Client: The target is an Rrf2 family transcriptional regulator.

Target sequence: MQITARVDYAVRALAELASTDGRAASRAELAENQDIPAKFLETILADLKRAGVVRSQRGAHGGYTLAARPEDVSIADVIRAVEGPLTSVRGSAPEDMEYAGSAAQLRDVWVAVRAGIRQVLESTTLQHLIDGRLPDGVQRLLEDSEAWRRR

Starting minibinder: MTREKEIKAMLAVGQEDAAIRKAFIKEIKETGKVDKERAEISLKRAKNILKALKELNAEELKEVEKEMAEIIKELEKYA

Folding the sequences together gives this model.
């Protein structure tokens, strides 16, 4: 799985909305605060609205708000809203792959990869980001020095 | 965001999107299978990015604009 610019900008924009304590923020404010190209952010906000992650209102005091509480919006929810399903293997769900011979266990490896990714992304919410305190399971991963090693 | 920063950011966005759409087109050609919903989404996103690139009217973006235009032409075959 690759974290795209679209996902990165989406999470940054939503973290800004989570920190406004319910105040609507304009597209221009979000773009300025997070250094996001304004026209690209427009497309991201359209997808987030379609997915029900944000609401918008018109008028001179218009803007965007979160459609749910920050603690109820995971990073995985954001990725699904702007990219779609988190993991596939050559366009198929991991559990639907079939392998033979010396590769017979490979399907289970791909299922485990998806499960590991989901543990981090489903447990981490916008509230965690704005509080600066990640879930204990995620924090333990970061405490392993091997997590920071380039390979 | 300054104009120079925005051009640099949009160059990166355009190059990334072109790579993603090329990989999708390659997948279609290799498998012979087309997920029409994915194709429609891909086409829409590519068009929006090309529009954003062109609006900056910057020499630095001309090559990726041309690449995106060709990708859109190809994607229209499947959407």
């Amino acid at each position: 799985m690759q974290i795209t610019a679209r996902v990165d900008y989406a999470v940054r924009a939503l973290a800004e909305l989570a920190s406004t304590d319910g105040r609507a923020a304009s597209r221009a404010e979000l773009a300025e605060n997070q250094d996001i190209p304004a026209k690209f952010l427009e497309t991201i906000l359209a997808d987030l609205k379609r997915a029900g992650v944000v609401r918008s209102q018109r008028g001179a005091h218009g803007g965007y708000t979160l459609a749910a509480r920050p603690e109820d919006v995971s990073i995985a929810d954001v990725i699904r809203a702007v990219e779609g399903p988190l993991t596939s293997v050559r366009g198929s769900a991991p559990e639907d792959m079939e392998y033979a011979g010396s590769a017979a266990q490979l399907r289970d490896v791909w299922v485990a990869v998806r499960a590991g990714i989901r543990q981090v992304l489903e447990s981490t919410t916008l509230q965690h980001l704005i509080d600066g305190r990640l879930p204990d399971g995620v924090q333990r991963l970061l405490e392993d020095s091997e997590a920071w090693r380039r390979r | 965001m300054t104009r120079e920063k925005e051009i640099k950011a949009m160059l990166a966005v355009g190059q990334e999107d072109a790579a993603i759409r090329k990989a999708f087109i390659k997948e279609i050609k290799e498998t012979g299978k087309v997920d029409k919903e994915r194709a429609e989404i891909s086409l829409k996103r590519a068009k929006n990015i090309l529009k954003a690139l062109k609006e900056l009217n910057a020499e630095e973006l001309k090559e990726v604009e041309k690449e995106m235009a060709e990708i859109i032409k190809e994607l229209e075959k499947y959407a």

Consultant: All structures and binding outcomes here are computational predictions, and none has been measured.

Client: What does E6D do to the binder?

Consultant: Predicted affinity decreases. E6, in helix 1, only grazes target P37 and A38, yet the shorter aspartate leaves the design without a reliable placement. Such faint contacts don't explain the loss.

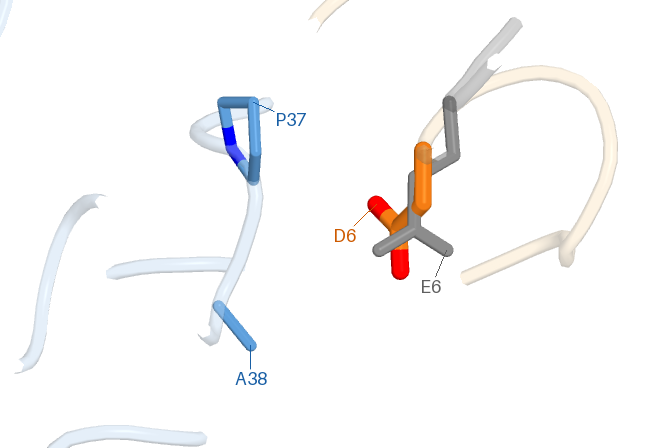
E6D near target P37 and A38, with the old side chain gray, the new one orange and target residues blue. Here and below, any dashes link polar atoms that lie close in one sampled model; the text follows the consensus of the predictions, so the two can differ.

Client: And M10V?

Consultant: It is expected to hurt. M10, also in helix 1, rests against target P37 and F40, and with valine the docking becomes uncertain. A short, branched side chain probably cannot reach across this nonpolar patch.

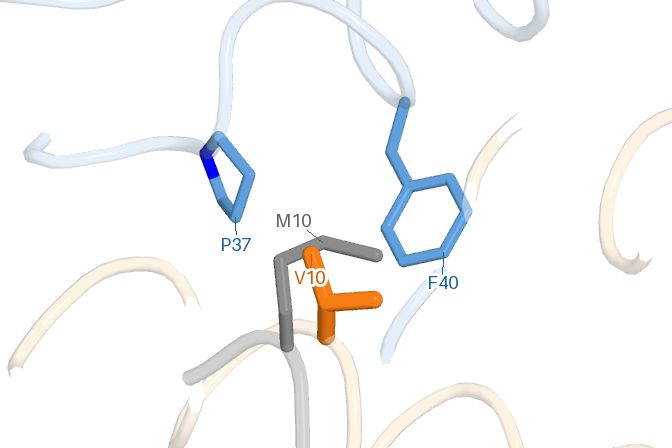
M10V beside target P37 and F40.

Client: What about K5Q/E6T?

Consultant: Predicted binding is about unchanged, so the parent stays. K5 loses a glancing contact with target D35, and E6 those with P37 and A38. Neither side chain seems essential, despite the result with aspartate.

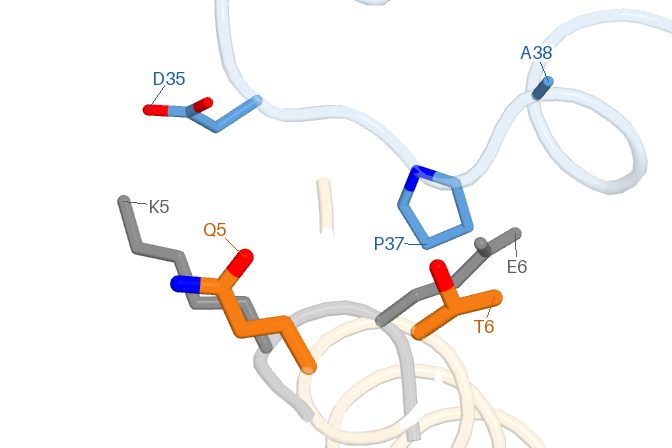
K5Q/E6T with target D35, P37 and A38.

Client: How does E16L/K44S fare?

Consultant: The modelled interface deteriorates sharply, leaving no dependable arrangement. Binder E16 lies against target T4 and A5 and hydrogen-bonds to the A5 backbone, which leucine's side chain cannot do. K44, in helix 2, sits near the like-charged target R50. Losing E16 seems the likelier cause, but the replacements aren't separated.

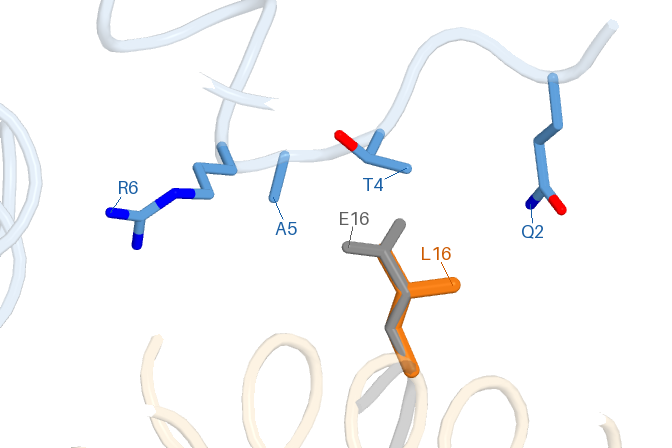
E16L overlaid on the parent's pose, near target T4 and A5.

Client: What happens with M10E?

Consultant: Predicted affinity decreases greatly, and the binder's position is unresolved. Glutamate brings a charge to where methionine covers target P37 and F40, which probably suits that greasy surface even less than valine does.

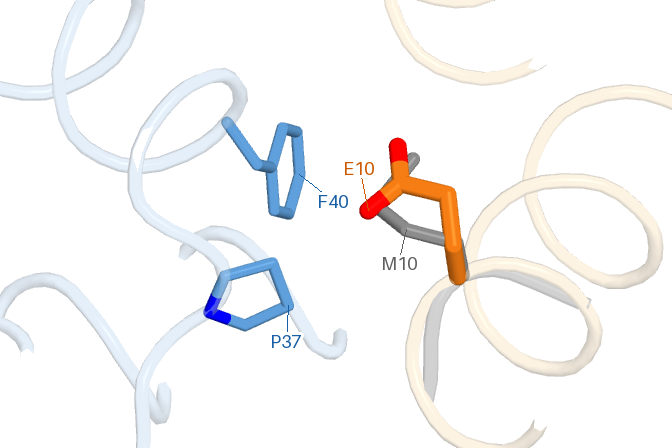
M10E overlaid on the parent's pose, beside target P37 and F40.

Client: And A23D/E55D?

Consultant: Expected binding holds level, and the parent is kept. Binder position 23 makes no lasting target contact either way. In helix 2, D55 gives up glutamate's packing against target K39 but keeps the salt bridge, so the charge may be enough.

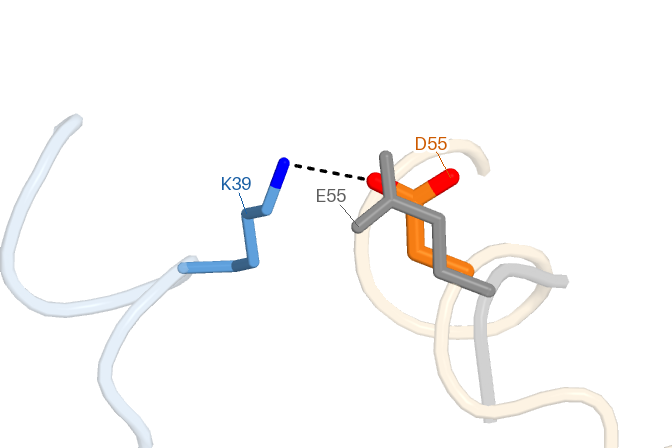
E55D beside target K39.

Client: What does V13Y do?

Consultant: It is predicted to diminish binding. V13, in helix 1, nestles against target F40, whereas the tyrosine design has no clear docking. The large ring may crowd a space that fits valine.

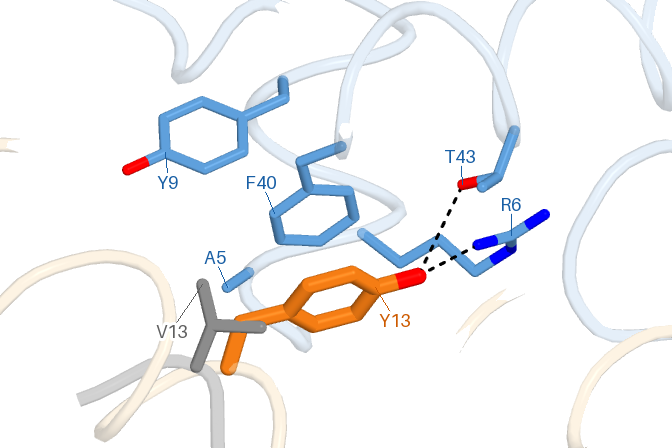
V13Y among target A5, R6, Y9, F40 and T43.

Client: And V13E?

Consultant: Predicted affinity decreases here too, with no trustworthy placement. Glutamate is slimmer than tyrosine, but burying its charge beside target F40 would probably be costly. Both results suggest a compact, nonpolar site.

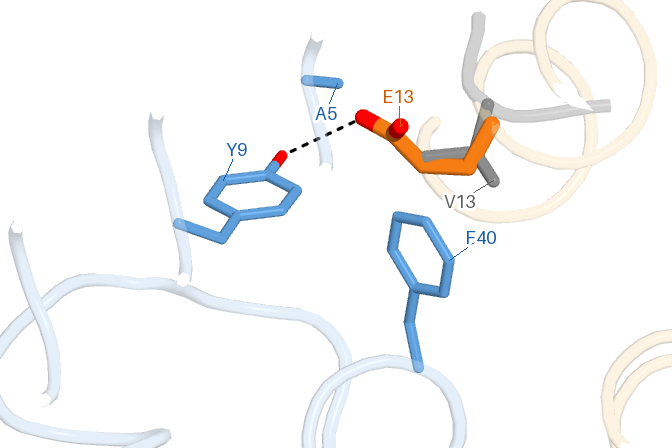
V13E near target A5, Y9 and F40.

Client: How about M1R/R45E?

Consultant: The pair is expected to hurt. M1, at the binder's tip, lies along target D35, I36 and P37. R45, in helix 2, forms salt bridges with target D47 and E83 and hydrogen-bonds to the V82 backbone. Glutamate could repel those acids, but the new contacts are uncertain and either replacement may be responsible.

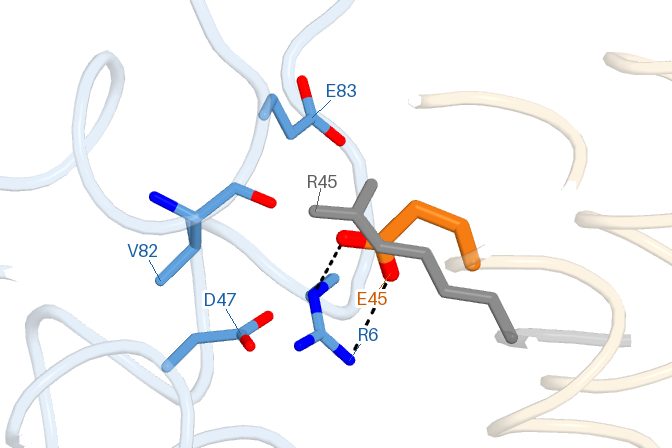
R45E with target R6, D47, V82 and E83.

Client: What about R45Y?

Consultant: Predicted affinity stays about the same, so R45 remains. Tyrosine loses the salt bridges but fits against target R6, V82 and E83, hydrogen-bonding to the backbone of V82 and E83. It also removes a positive charge beside R6, while binder K44 gains a salt bridge to target D47. These changes plausibly cancel out.

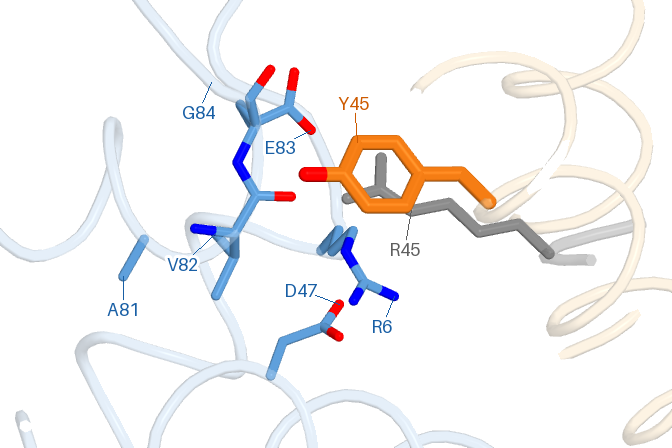
R45Y among target R6, D47, V82 and E83.

Client: And V13Y/K29E?

Consultant: The modelled interface deteriorates badly, with no settled docking. Tyrosine again replaces the valine against target F40. The drop exceeds that of V13Y alone, hinting at a cost from K29E, but binder K29 has no persistent target contact to explain it.

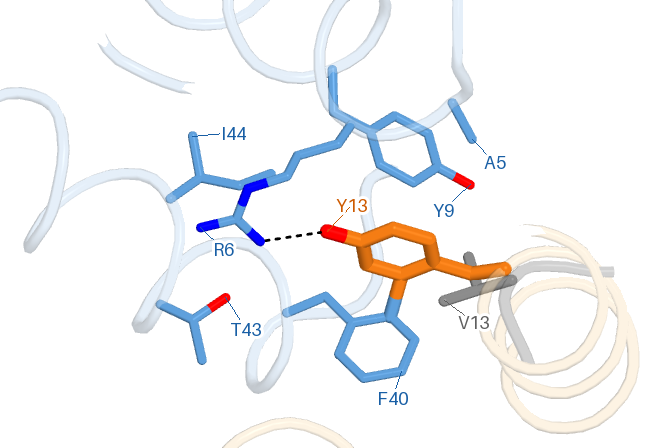
V13Y surrounded by target Y9, F40, T43 and I44.

Client: What comes of E16V/K44Q?

Consultant: It is predicted to diminish binding severely, and the complex is poorly defined. Valine cannot reproduce E16's hydrogen bond to the target A5 backbone. That is a plausible cause, though binder K44 again changes alongside it.

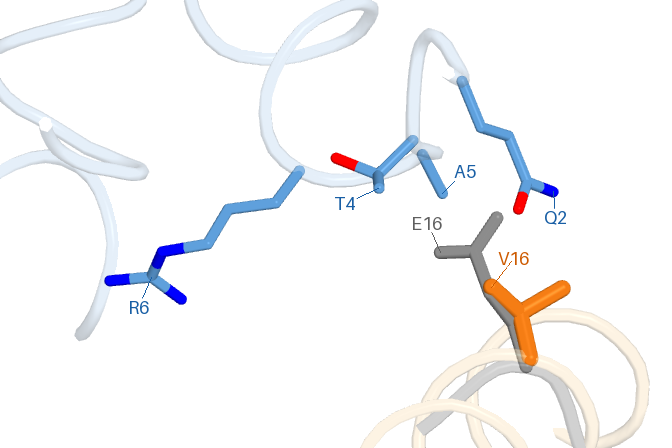
E16V overlaid on the parent's pose, near target T4 and A5.

Client: And E16R/E55K?

Consultant: Predicted affinity decreases steeply, without a credible placement. Arginine cannot accept a hydrogen bond as glutamate does near target A5, and K55 would face target K39 with a like charge. Either reversal could contribute.

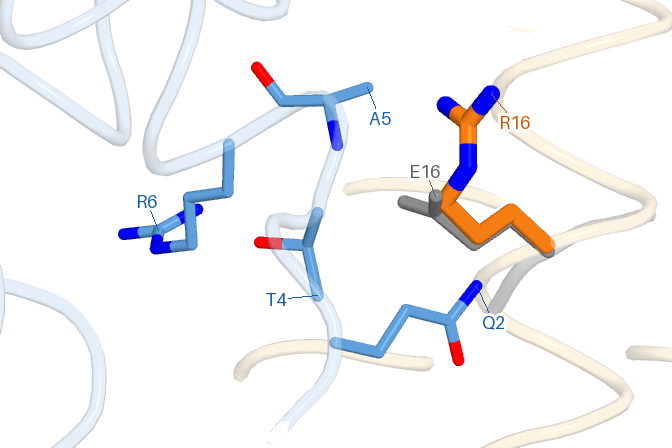
E16R overlaid on the parent's pose, near target T4, A5 and R6.

Client: How does E27Q/N48D fare?

Consultant: It is predicted to boost binding, and this design becomes the parent. In helix 2, D48 keeps asparagine's contact with target T43 and adds a salt bridge to R6, despite approaching the target's acidic D47. Q27, in helix 1, skims target R90 and S92 as well as G91. Elsewhere, binder R38 hydrogen-bonds to the G91 backbone, K44 pairs with target D47, and E16 loses its packing against target A5. The new polar contacts may explain the gain, but neither replacement earns sole credit.

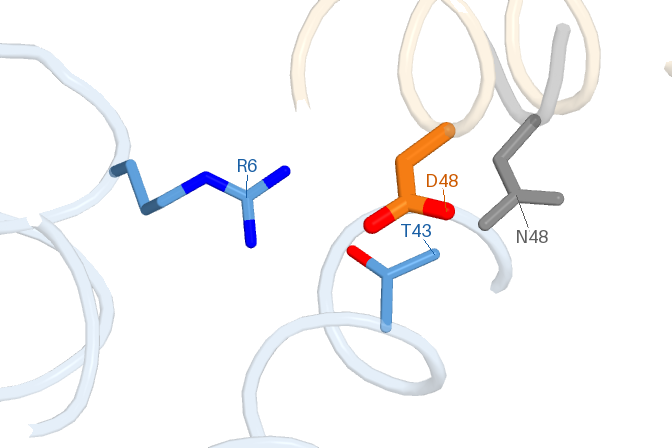
N48D beside target R6 and T43.

Client: What about V13Y/E55D on that parent?

Consultant: It is expected to hurt considerably, and the docking becomes unreliable. Since E55D is tolerated in an earlier pair, keeping its bridge to target K39, tyrosine crowding target F40 is the stronger suspect.

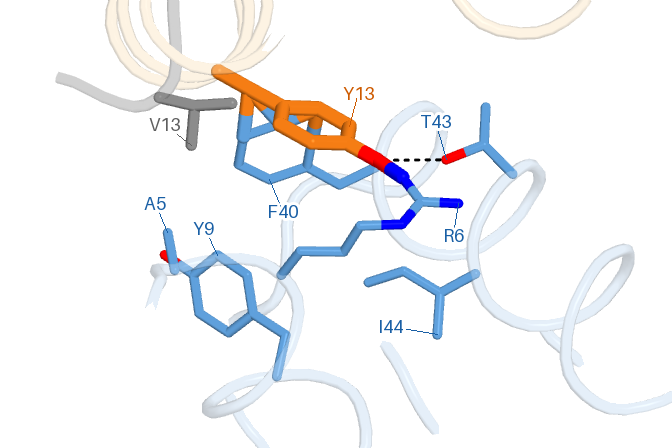
V13Y near target Y9, F40, T43 and I44.

Client: And K51E?

Consultant: Predicted affinity increases, so the replacement is carried forward. K51, in helix 2, presses against target K39, positive against positive. Glutamate keeps the contact and forms a salt bridge, apparently turning repulsion into attraction. Binder M1 also gains a backbone hydrogen bond to target E32.

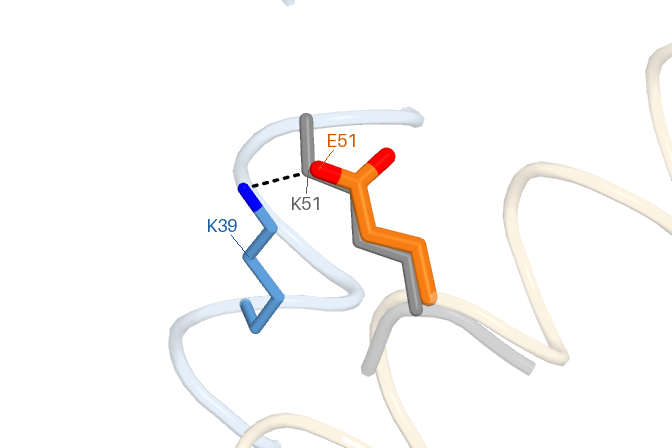
K51E beside target K39.

Client: What does I49V/E55L do?

Consultant: The modelled interface is about as good, and the parent stands. Valine at binder position 49, in helix 2, still meets target F40. In this parent E55 touches target K39 without a salt bridge, and leucine supplies similar contact.

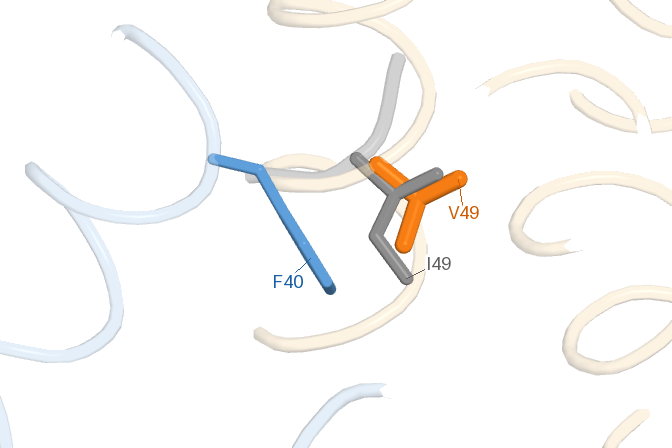
I49V beside target F40.

Client: And A52I?

Consultant: It is expected to help, and it is kept. Like alanine, isoleucine at this helix 2 position contacts target K39 and F40, probably filling the space more fully. Binder E55 regains its bridge to K39, while M1 loses its bond to target E32 and E6 its contacts with target P37 and A38.

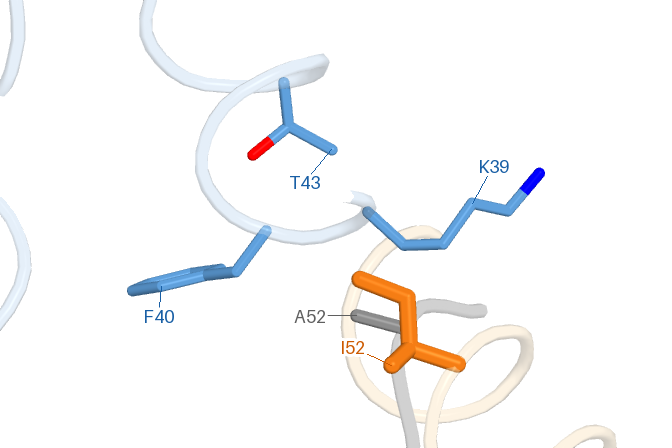
A52I with target K39, F40 and T43.

Client: Which design is best overall?

Consultant: The one carrying E27Q/N48D/K51E/A52I, with far better predicted binding than the start and a confidently modelled interface.

Its sequence: MTREKEIKAMLAVGQEDAAIRKAFIKQIKETGKVDKERAEISLKRAKDILEILKELNAEELKEVEKEMAEIIKELEKYA

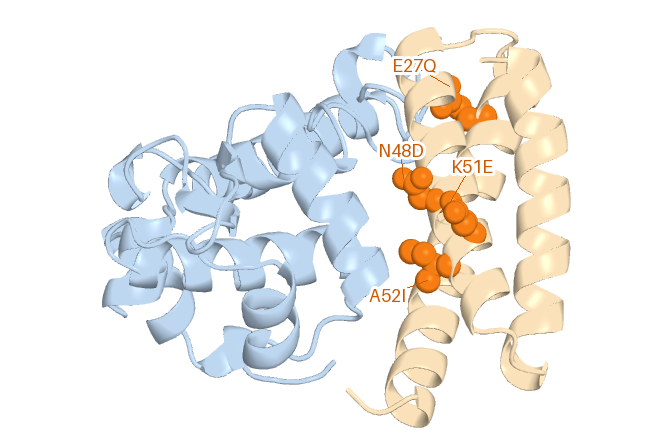
The final complex, with the target pale blue, the binder pale orange and side chains that differ from the start as orange spheres.

Client: So what does this target want from a binder?

Consultant: The predictions favor a nonpolar face over target P37 and F40, built from binder A9, a long M10, a compact V13, isoleucine or valine at 49, and isoleucine rather than alanine at 52. Around it, they favor keeping E16 for the target A5 backbone, and arginine or tyrosine at 45 for the target V82 backbone. Glutamate at 51 is preferred near target K39, as is D48 near target R6 when paired with Q27, although the salt bridges from E51 and D48 do not persist in the final model. Position 55 is more forgiving, tolerating aspartate or leucine.

They disfavor valine or glutamate at binder position 10, tyrosine or glutamate at 13, and aspartate at 6. Replacing E16 or reversing the charge at 45 or 55 also looks risky, though that evidence comes only from paired replacements.